# Side-chain choices in a minibinder against a Coemansia glutaredoxin-like protein

The site on this glutaredoxin-like protein from an unclassified Coemansia posed a problem of mixed chemistry: a binder had to accommodate exposed aromatic and aliphatic side chains alongside loops crowded with charges and histidines. All structures and binding outcomes described here were computed, and none was measured.

Target sequence: MVAKRGAQRLMLTMFTHNRCQLCVHAKEALEHVRQQIPFDIKEVDIRKPGNEAWFEEYKHDVPVIHVNDEFLLWHRVDVAETVAKLQKIQESGSGQQSSAGPGDTRE

Starting 67-residue binder: QSPPRRIMERIRREFADEVAADLRGYGFSDAEIAAILADDSSDEVYDRFEEPLADIYDRYSARVLSR

Predicted complex (target, then binder):
């Protein structure tokens, strides 16, 4: 039952690299988060050729996790805190429908 | 929440001596410590010490955020 017809799903981006032990732990925690709140996720390998800007930005900060292209958290994923953060982000998206303008078109 | 880059810049500026001491405790050389504080570390440093670096930065990020 999709209550948010036309709403964006939560899209997570996890910035990682291939020898990241913290990233392995973060991925495991995110699977537990997904059991409570649905999201899509993609991984970006910051050490892959072509990602030098991401490497410079997040060198030793991996894992870094964005939601909808905005910073969410880094290093460790606490399941309960992350669920709460994602729920709050969904509420903010739903909050645009609370009153004020339609929020569907500006130009 | 501040982006990691802003947090890291604050940590390097405000807690440089403390970070350096913690890094030395993990066995980092003076050259490695200087590179870390200047945000100019090699991939090998990240590979070898990913968890200690994250632990150190998490400790000081809480202090930066609390002001």

The binder initially used two helices. Helix 1 lay against the target's Phe71 and Trp74, while helix 3 ran past the target's Arg19, Leu22, Arg47, His60 and His75. Each candidate was built from, and compared with, the best design so far, called the parent.

## 1. E50Q

E50Q produced a better predicted binder. On helix 3, Glu50 had packed against the target's Cys20 and Leu22 and hydrogen-bonded to the Gln21 backbone. Gln50 kept these contacts and added backbone hydrogen bonds with the target's Leu22 and Val62. An amide can donate as well as accept hydrogen bonds, which probably suited this recess. The candidate became the parent.

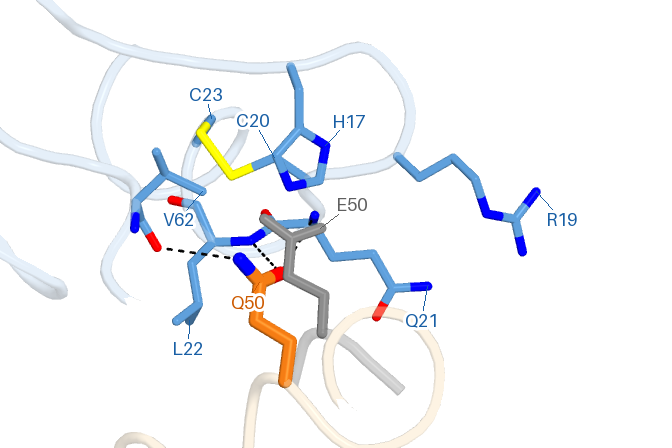
E50Q is shown with the target's Cys20, Gln21, Leu22 and Val62, with the old side chain gray, the new one orange and target residues blue. Here and below, any dashes link polar atoms that lie close in one sampled model; the text follows the consensus of the predictions, so the two can differ.

## 2. D47Q

The D47Q candidate was inferior by the score. The binder's Asp47, on helix 3, had rested against the target's Arg19 and formed a salt bridge with the target's Arg47. Glutamine only grazed the target's His17 and Arg47, apparently surrendering both interactions for little in return. It was dropped.

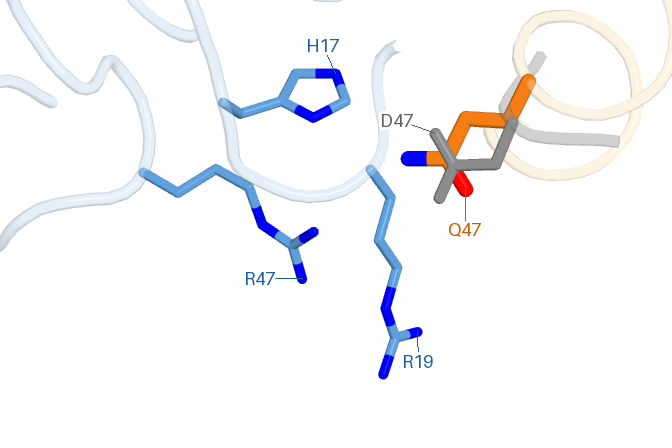
D47Q appears beside the target's His17, Arg19 and Arg47.

## 3. E51Q

With E51Q, the design became a far poorer predicted binder. Glu51 on helix 3 had packed against the target's Leu22, and the candidate could not be placed reliably on the target. That contact does not explain why a similarly shaped amide fared so badly. Glu51 stayed.

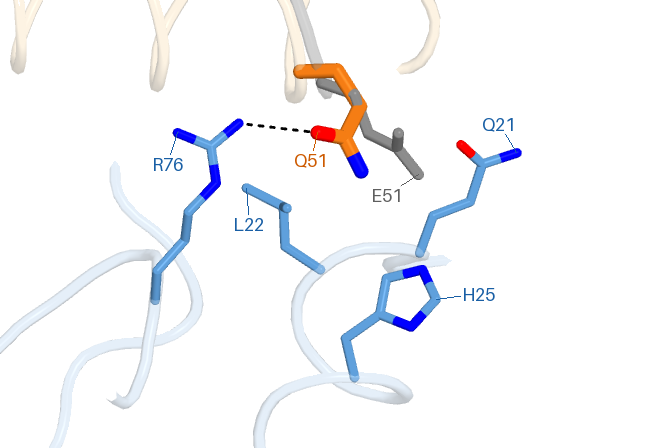
E51Q is drawn with the target's Gln21, Leu22, His25 and Arg76.

## 4. M8K

M8K was superior by the score. Met8 on helix 1 had leaned on the target's Trp74. Lysine preserved that contact and also packed against the target's Asp61, forming a salt bridge. Its hydrocarbon stem and charged tip seemed well matched to a ring beside an acid. Although the binder's Asp39 lost a hydrogen bond to the target's His60, Lys8 was carried forward.

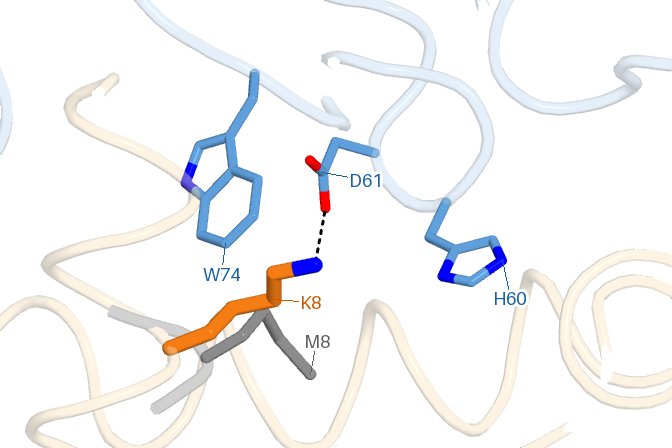
M8K is shown near the target's His60, Asp61 and Trp74.

## 5. K8T and Q50L

Combining K8T with Q50L gave a poorer predicted binder. Thr8 still touched the target's Trp74 but lost the Asp61 salt bridge. Leu50 packed against the target's Cys20, Leu22 and Val62, yet its side chain could not hydrogen-bond to the Val62 backbone as glutamine had. Elsewhere, the binder's Arg5 and Asp43 lost polar contacts. Neither substitution could be blamed alone, and neither was kept.

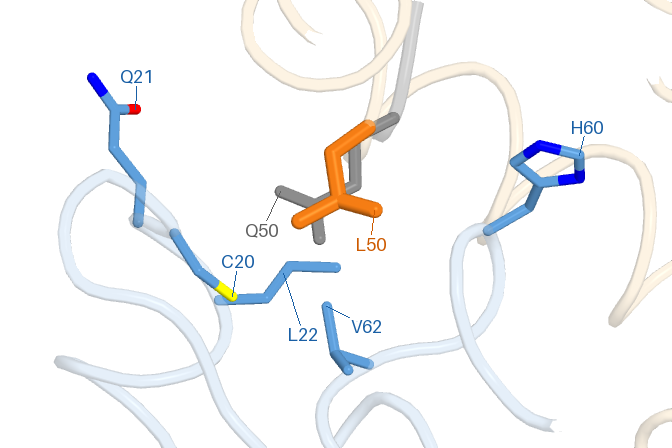
Q50L is pictured among the target's Cys20, Leu22 and Val62.

## 6. D47V

D47V made the candidate a better predicted binder. The binder's Asp47 gave up its salt bridge with the target's Arg47, and valine packed against the target's Arg19. Since glutamine had also removed the charge without benefit, the gain probably came from fitting a compact nonpolar group against the arginine. Val47 entered the parent.

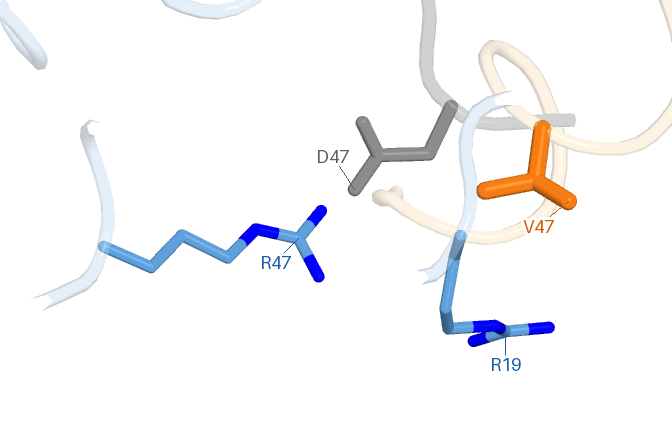
D47V is displayed with the target's Arg19 and Arg47.

## 7. K8N and A54L

K8N together with A54L was far inferior by the score. In the parent, Lys8 engaged the target's Asp61 and Trp74, and Ala54 on helix 3 sat against the target's His75. The candidate had no dependable binding arrangement. Asparagine lacks lysine's reach and charge, and leucine may have been too bulky, but their effects could not be separated. Both were discarded.

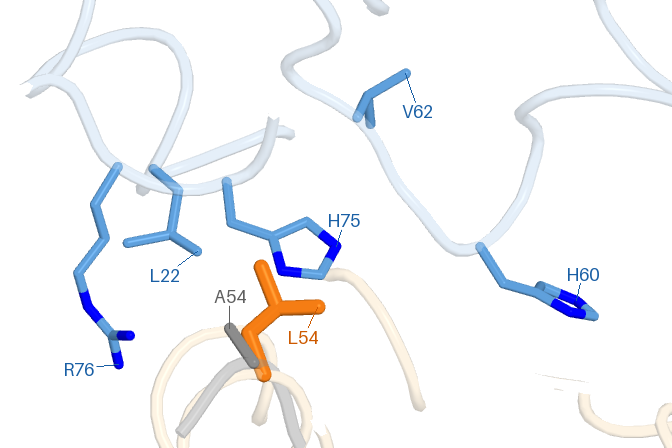
A54L is shown with the target's Leu22, His60, His75 and Arg76.

## 8. K8E and Q50K

A far poorer predicted binder resulted from K8E with Q50K. No trustworthy complex emerged, so explanations remained tentative. Glu8 would have faced the like charge of the target's Asp61, while Lys50 would have brought a charge where glutamine bonded to the backbone of the target's Gln21, Leu22 and Val62. The parent was retained.

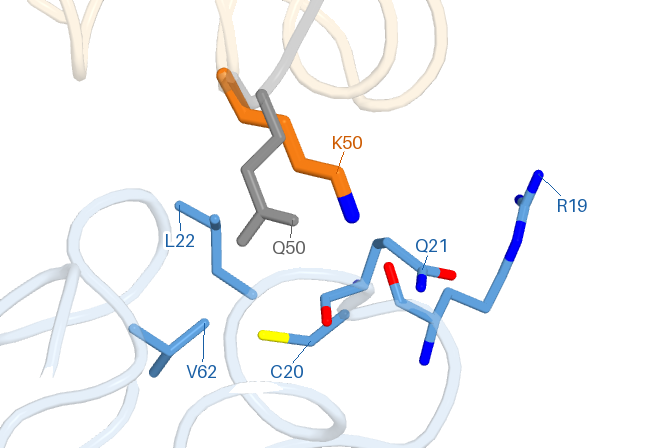
Q50K, overlaid on the parent's pose, is shown with the target's Cys20, Gln21, Leu22 and Val62.

## 9. D55P

By the score, D55P was greatly inferior. Asp55 had formed a salt bridge with the target's Arg76, whereas proline made no consistent contact. The binder's Val47 and Gln50 also lost contacts around the target's Arg19, Cys20 and Gln21. Proline lacks the backbone NH a helix normally uses, so it may have distorted helix 3. Asp55 remained.

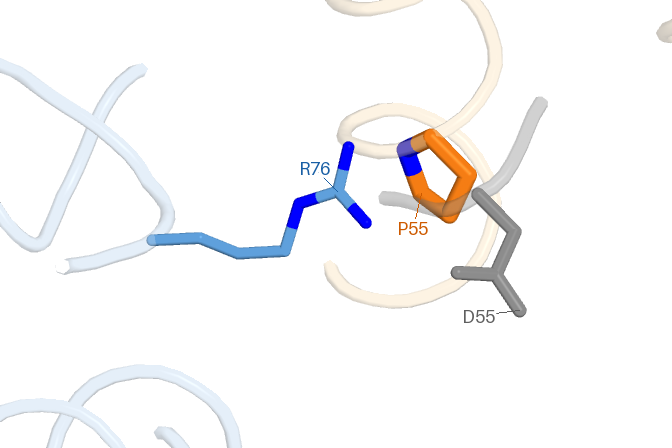
D55P is drawn opposite the target's Arg76.

## 10. P3F and R5Y

The candidate carrying P3F and R5Y was superior by the score. At the start of helix 1, Phe3 took over proline's packing against the target's Phe71. Tyr5 only brushed the target's Glu57, giving up arginine's salt bridge there and its hydrogen bond to the Glu56 backbone. Lys8 also lost its packing against the target's Asp61. Aromatic contact with Phe71 may have outweighed these losses, though neither substitution was tested alone. Both were carried forward.

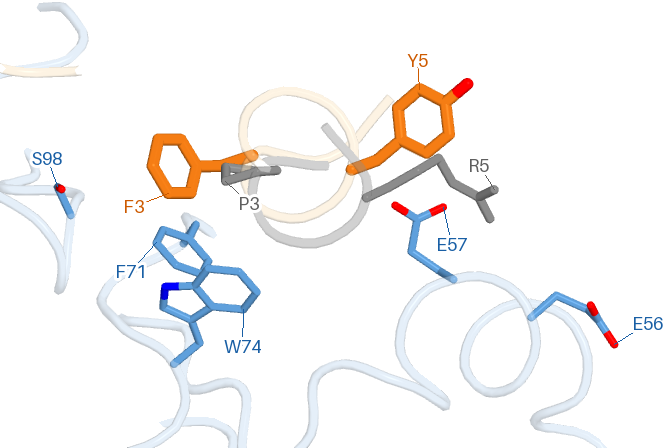
P3F and R5Y appear with the target's Glu56, Glu57, Phe71 and Trp74.

## 11. Q50Y

Q50Y yielded a much poorer predicted binder. Tyrosine packed against the target's Leu22, His60 and Val62, but of glutamine's backbone hydrogen bonds it kept only the one to Val62. The binder's Asp43, Glu44 and Val47 lost contacts too, suggesting that the large ring disturbed the seating of helix 3. It was rejected.

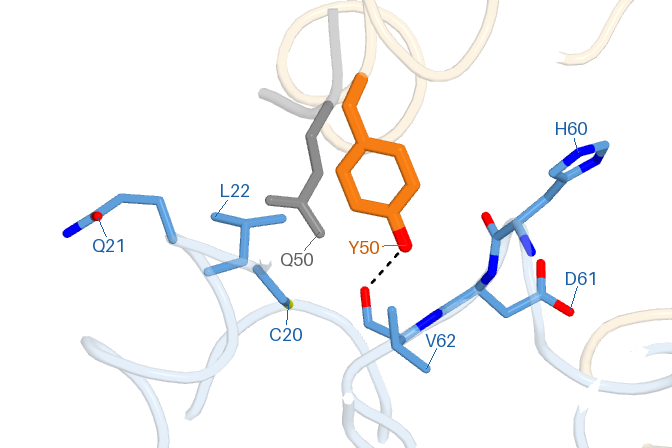
Q50Y is shown among the target's Gln21, Leu22, His60 and Val62.

## 12. Q50R

Q50R was markedly inferior by the score. Arginine still touched the target's Leu22, but replaced glutamine's backbone hydrogen bonds with one to the His60 backbone and lost contact with Cys20. The recess appeared to suit a neutral amide of glutamine's length, and Gln50 stayed.

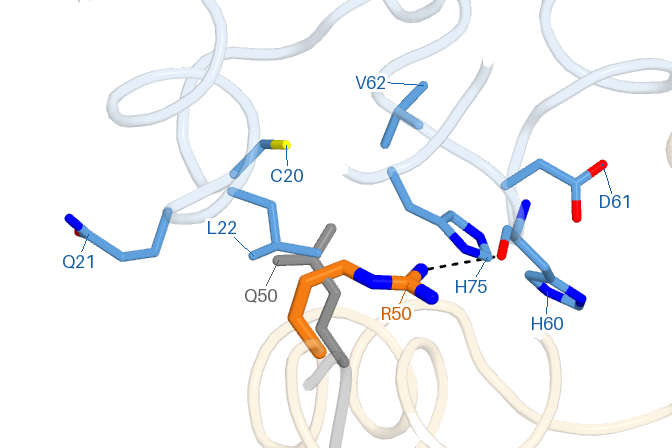
Q50R is pictured with the target's Cys20, Leu22, His60 and Val62.

## 13. D43E

D43E left predicted binding essentially unchanged. In the parent, Asp43 on helix 3 formed a salt bridge with the target's Lys59 and a hydrogen bond with His60. The longer glutamate paired with the target's Arg47 instead, apparently an even exchange. Asp43 was retained.

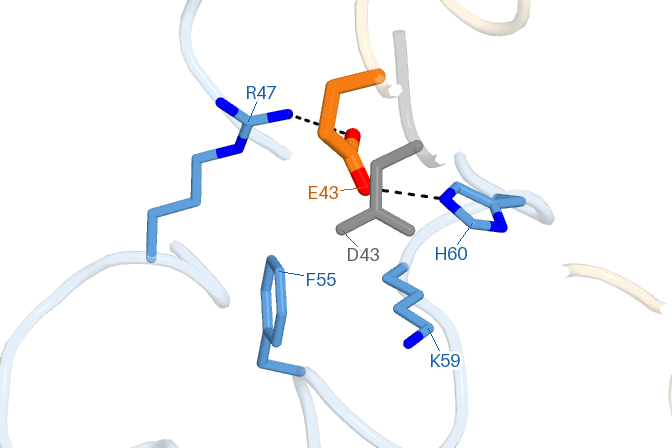
D43E is displayed with the target's Arg47, Lys59 and His60.

## 14. P4E and S61A

Pairing P4E with S61A gave a far poorer predicted binder. Pro4 on helix 1 had nestled among the target's Tyr58, Asp61, Phe71 and Trp74. Glutamate kept the last two and gained Val64 and a hydrogen bond to His66, but probably suited this largely aromatic pocket less well. On helix 3, Ala61 lost serine's faint contact with the target's Trp74, and Asp58 lost its salt bridge to the target's Arg76. Responsibility was unresolved, and both substitutions were dropped.

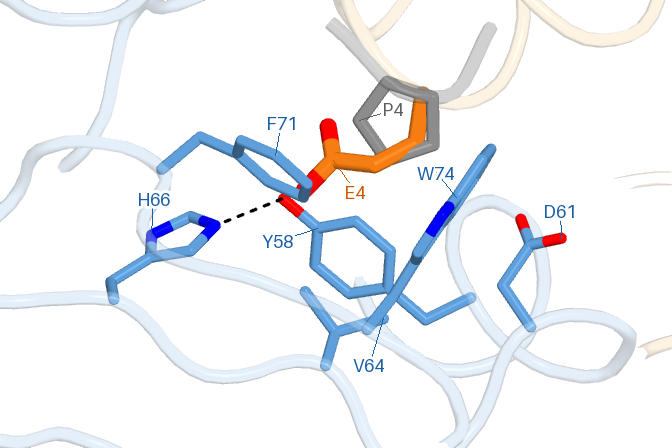
P4E is shown with the target's Tyr58, Val64, His66, Phe71 and Trp74.

## 15. F3E

The F3E candidate was inferior by the score. Glutamate packed against the target's Phe71 just as phenylalanine had, so the partner did not change. A nonpolar ring was presumably a better neighbor for Phe71 than a carboxylate. Phe3 was kept.

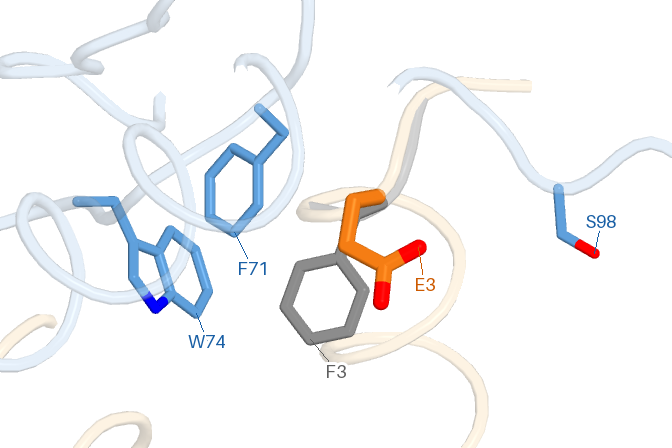
F3E is drawn beside the target's Phe71 and Trp74.

## 16. V47H

V47H led to a much poorer predicted binder. Histidine kept valine's packing against the target's Arg19 and added hydrogen bonds to its side chain and backbone. However, the binder's Asp43 lost its packing and salt bridge with the target's Lys59. The larger polar residue may have gained local bonds at the expense of the helix's overall fit. Val47 remained.

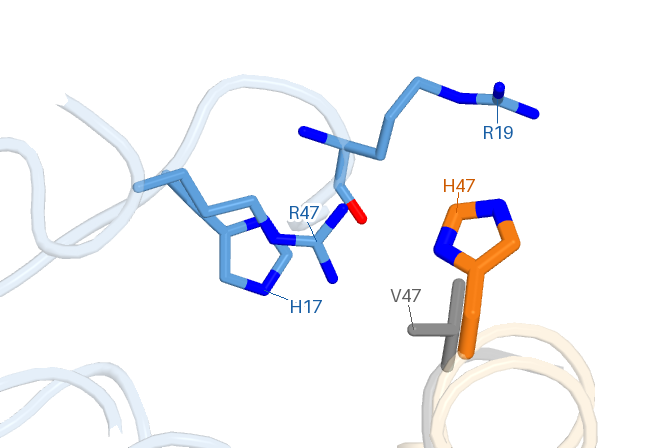
V47H appears with the target's His17, Arg19 and Arg47.

## What the predictions favored

The best design was candidate 10, which combined P3F, R5Y, M8K, D47V and E50Q. It was a far better predicted binder than the start, with a confidently modelled interface.

Final binder sequence: QSFPYRIKERIRREFADEVAADLRGYGFSDAEIAAILADDSSDEVYVRFQEPLADIYDRYSARVLSR

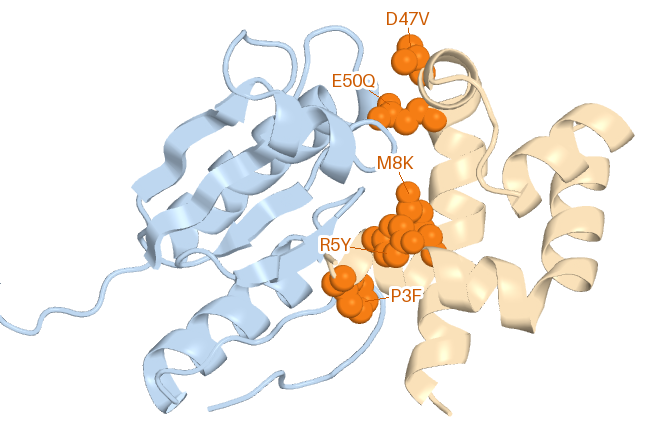
The whole final complex is shown with the target pale blue, the binder pale orange and side chains differing from the start as orange spheres.

On helix 1, the predictions favored nonpolar cover for the target's Phe71 and Trp74, supplied by Phe3, Pro4 and Ile7. Position 8 favored lysine, which touched Trp74 while pairing with the target's Asp61.

On helix 3, they favored compact valine at position 47 against the target's Arg19, and glutamine at position 50 to bond with the backbone of the target's Gln21, Leu22 and Val62. Glutamate was preferred to glutamine at position 51, and either acid served at position 43. The binder's Tyr46 and Ala54 rested against the target's His60 and His75 respectively, while Glu44 paired with the target's Arg19, and Asp55 and Asp58 with its Arg76.

The predictions disfavored bulky or charged residues at position 50, larger polar residues at 47, glutamate at 3 and proline at 55. Glutamate at 4, leucine at 54 and replacements for Lys8 were suspect, although they were tried only in paired substitutions.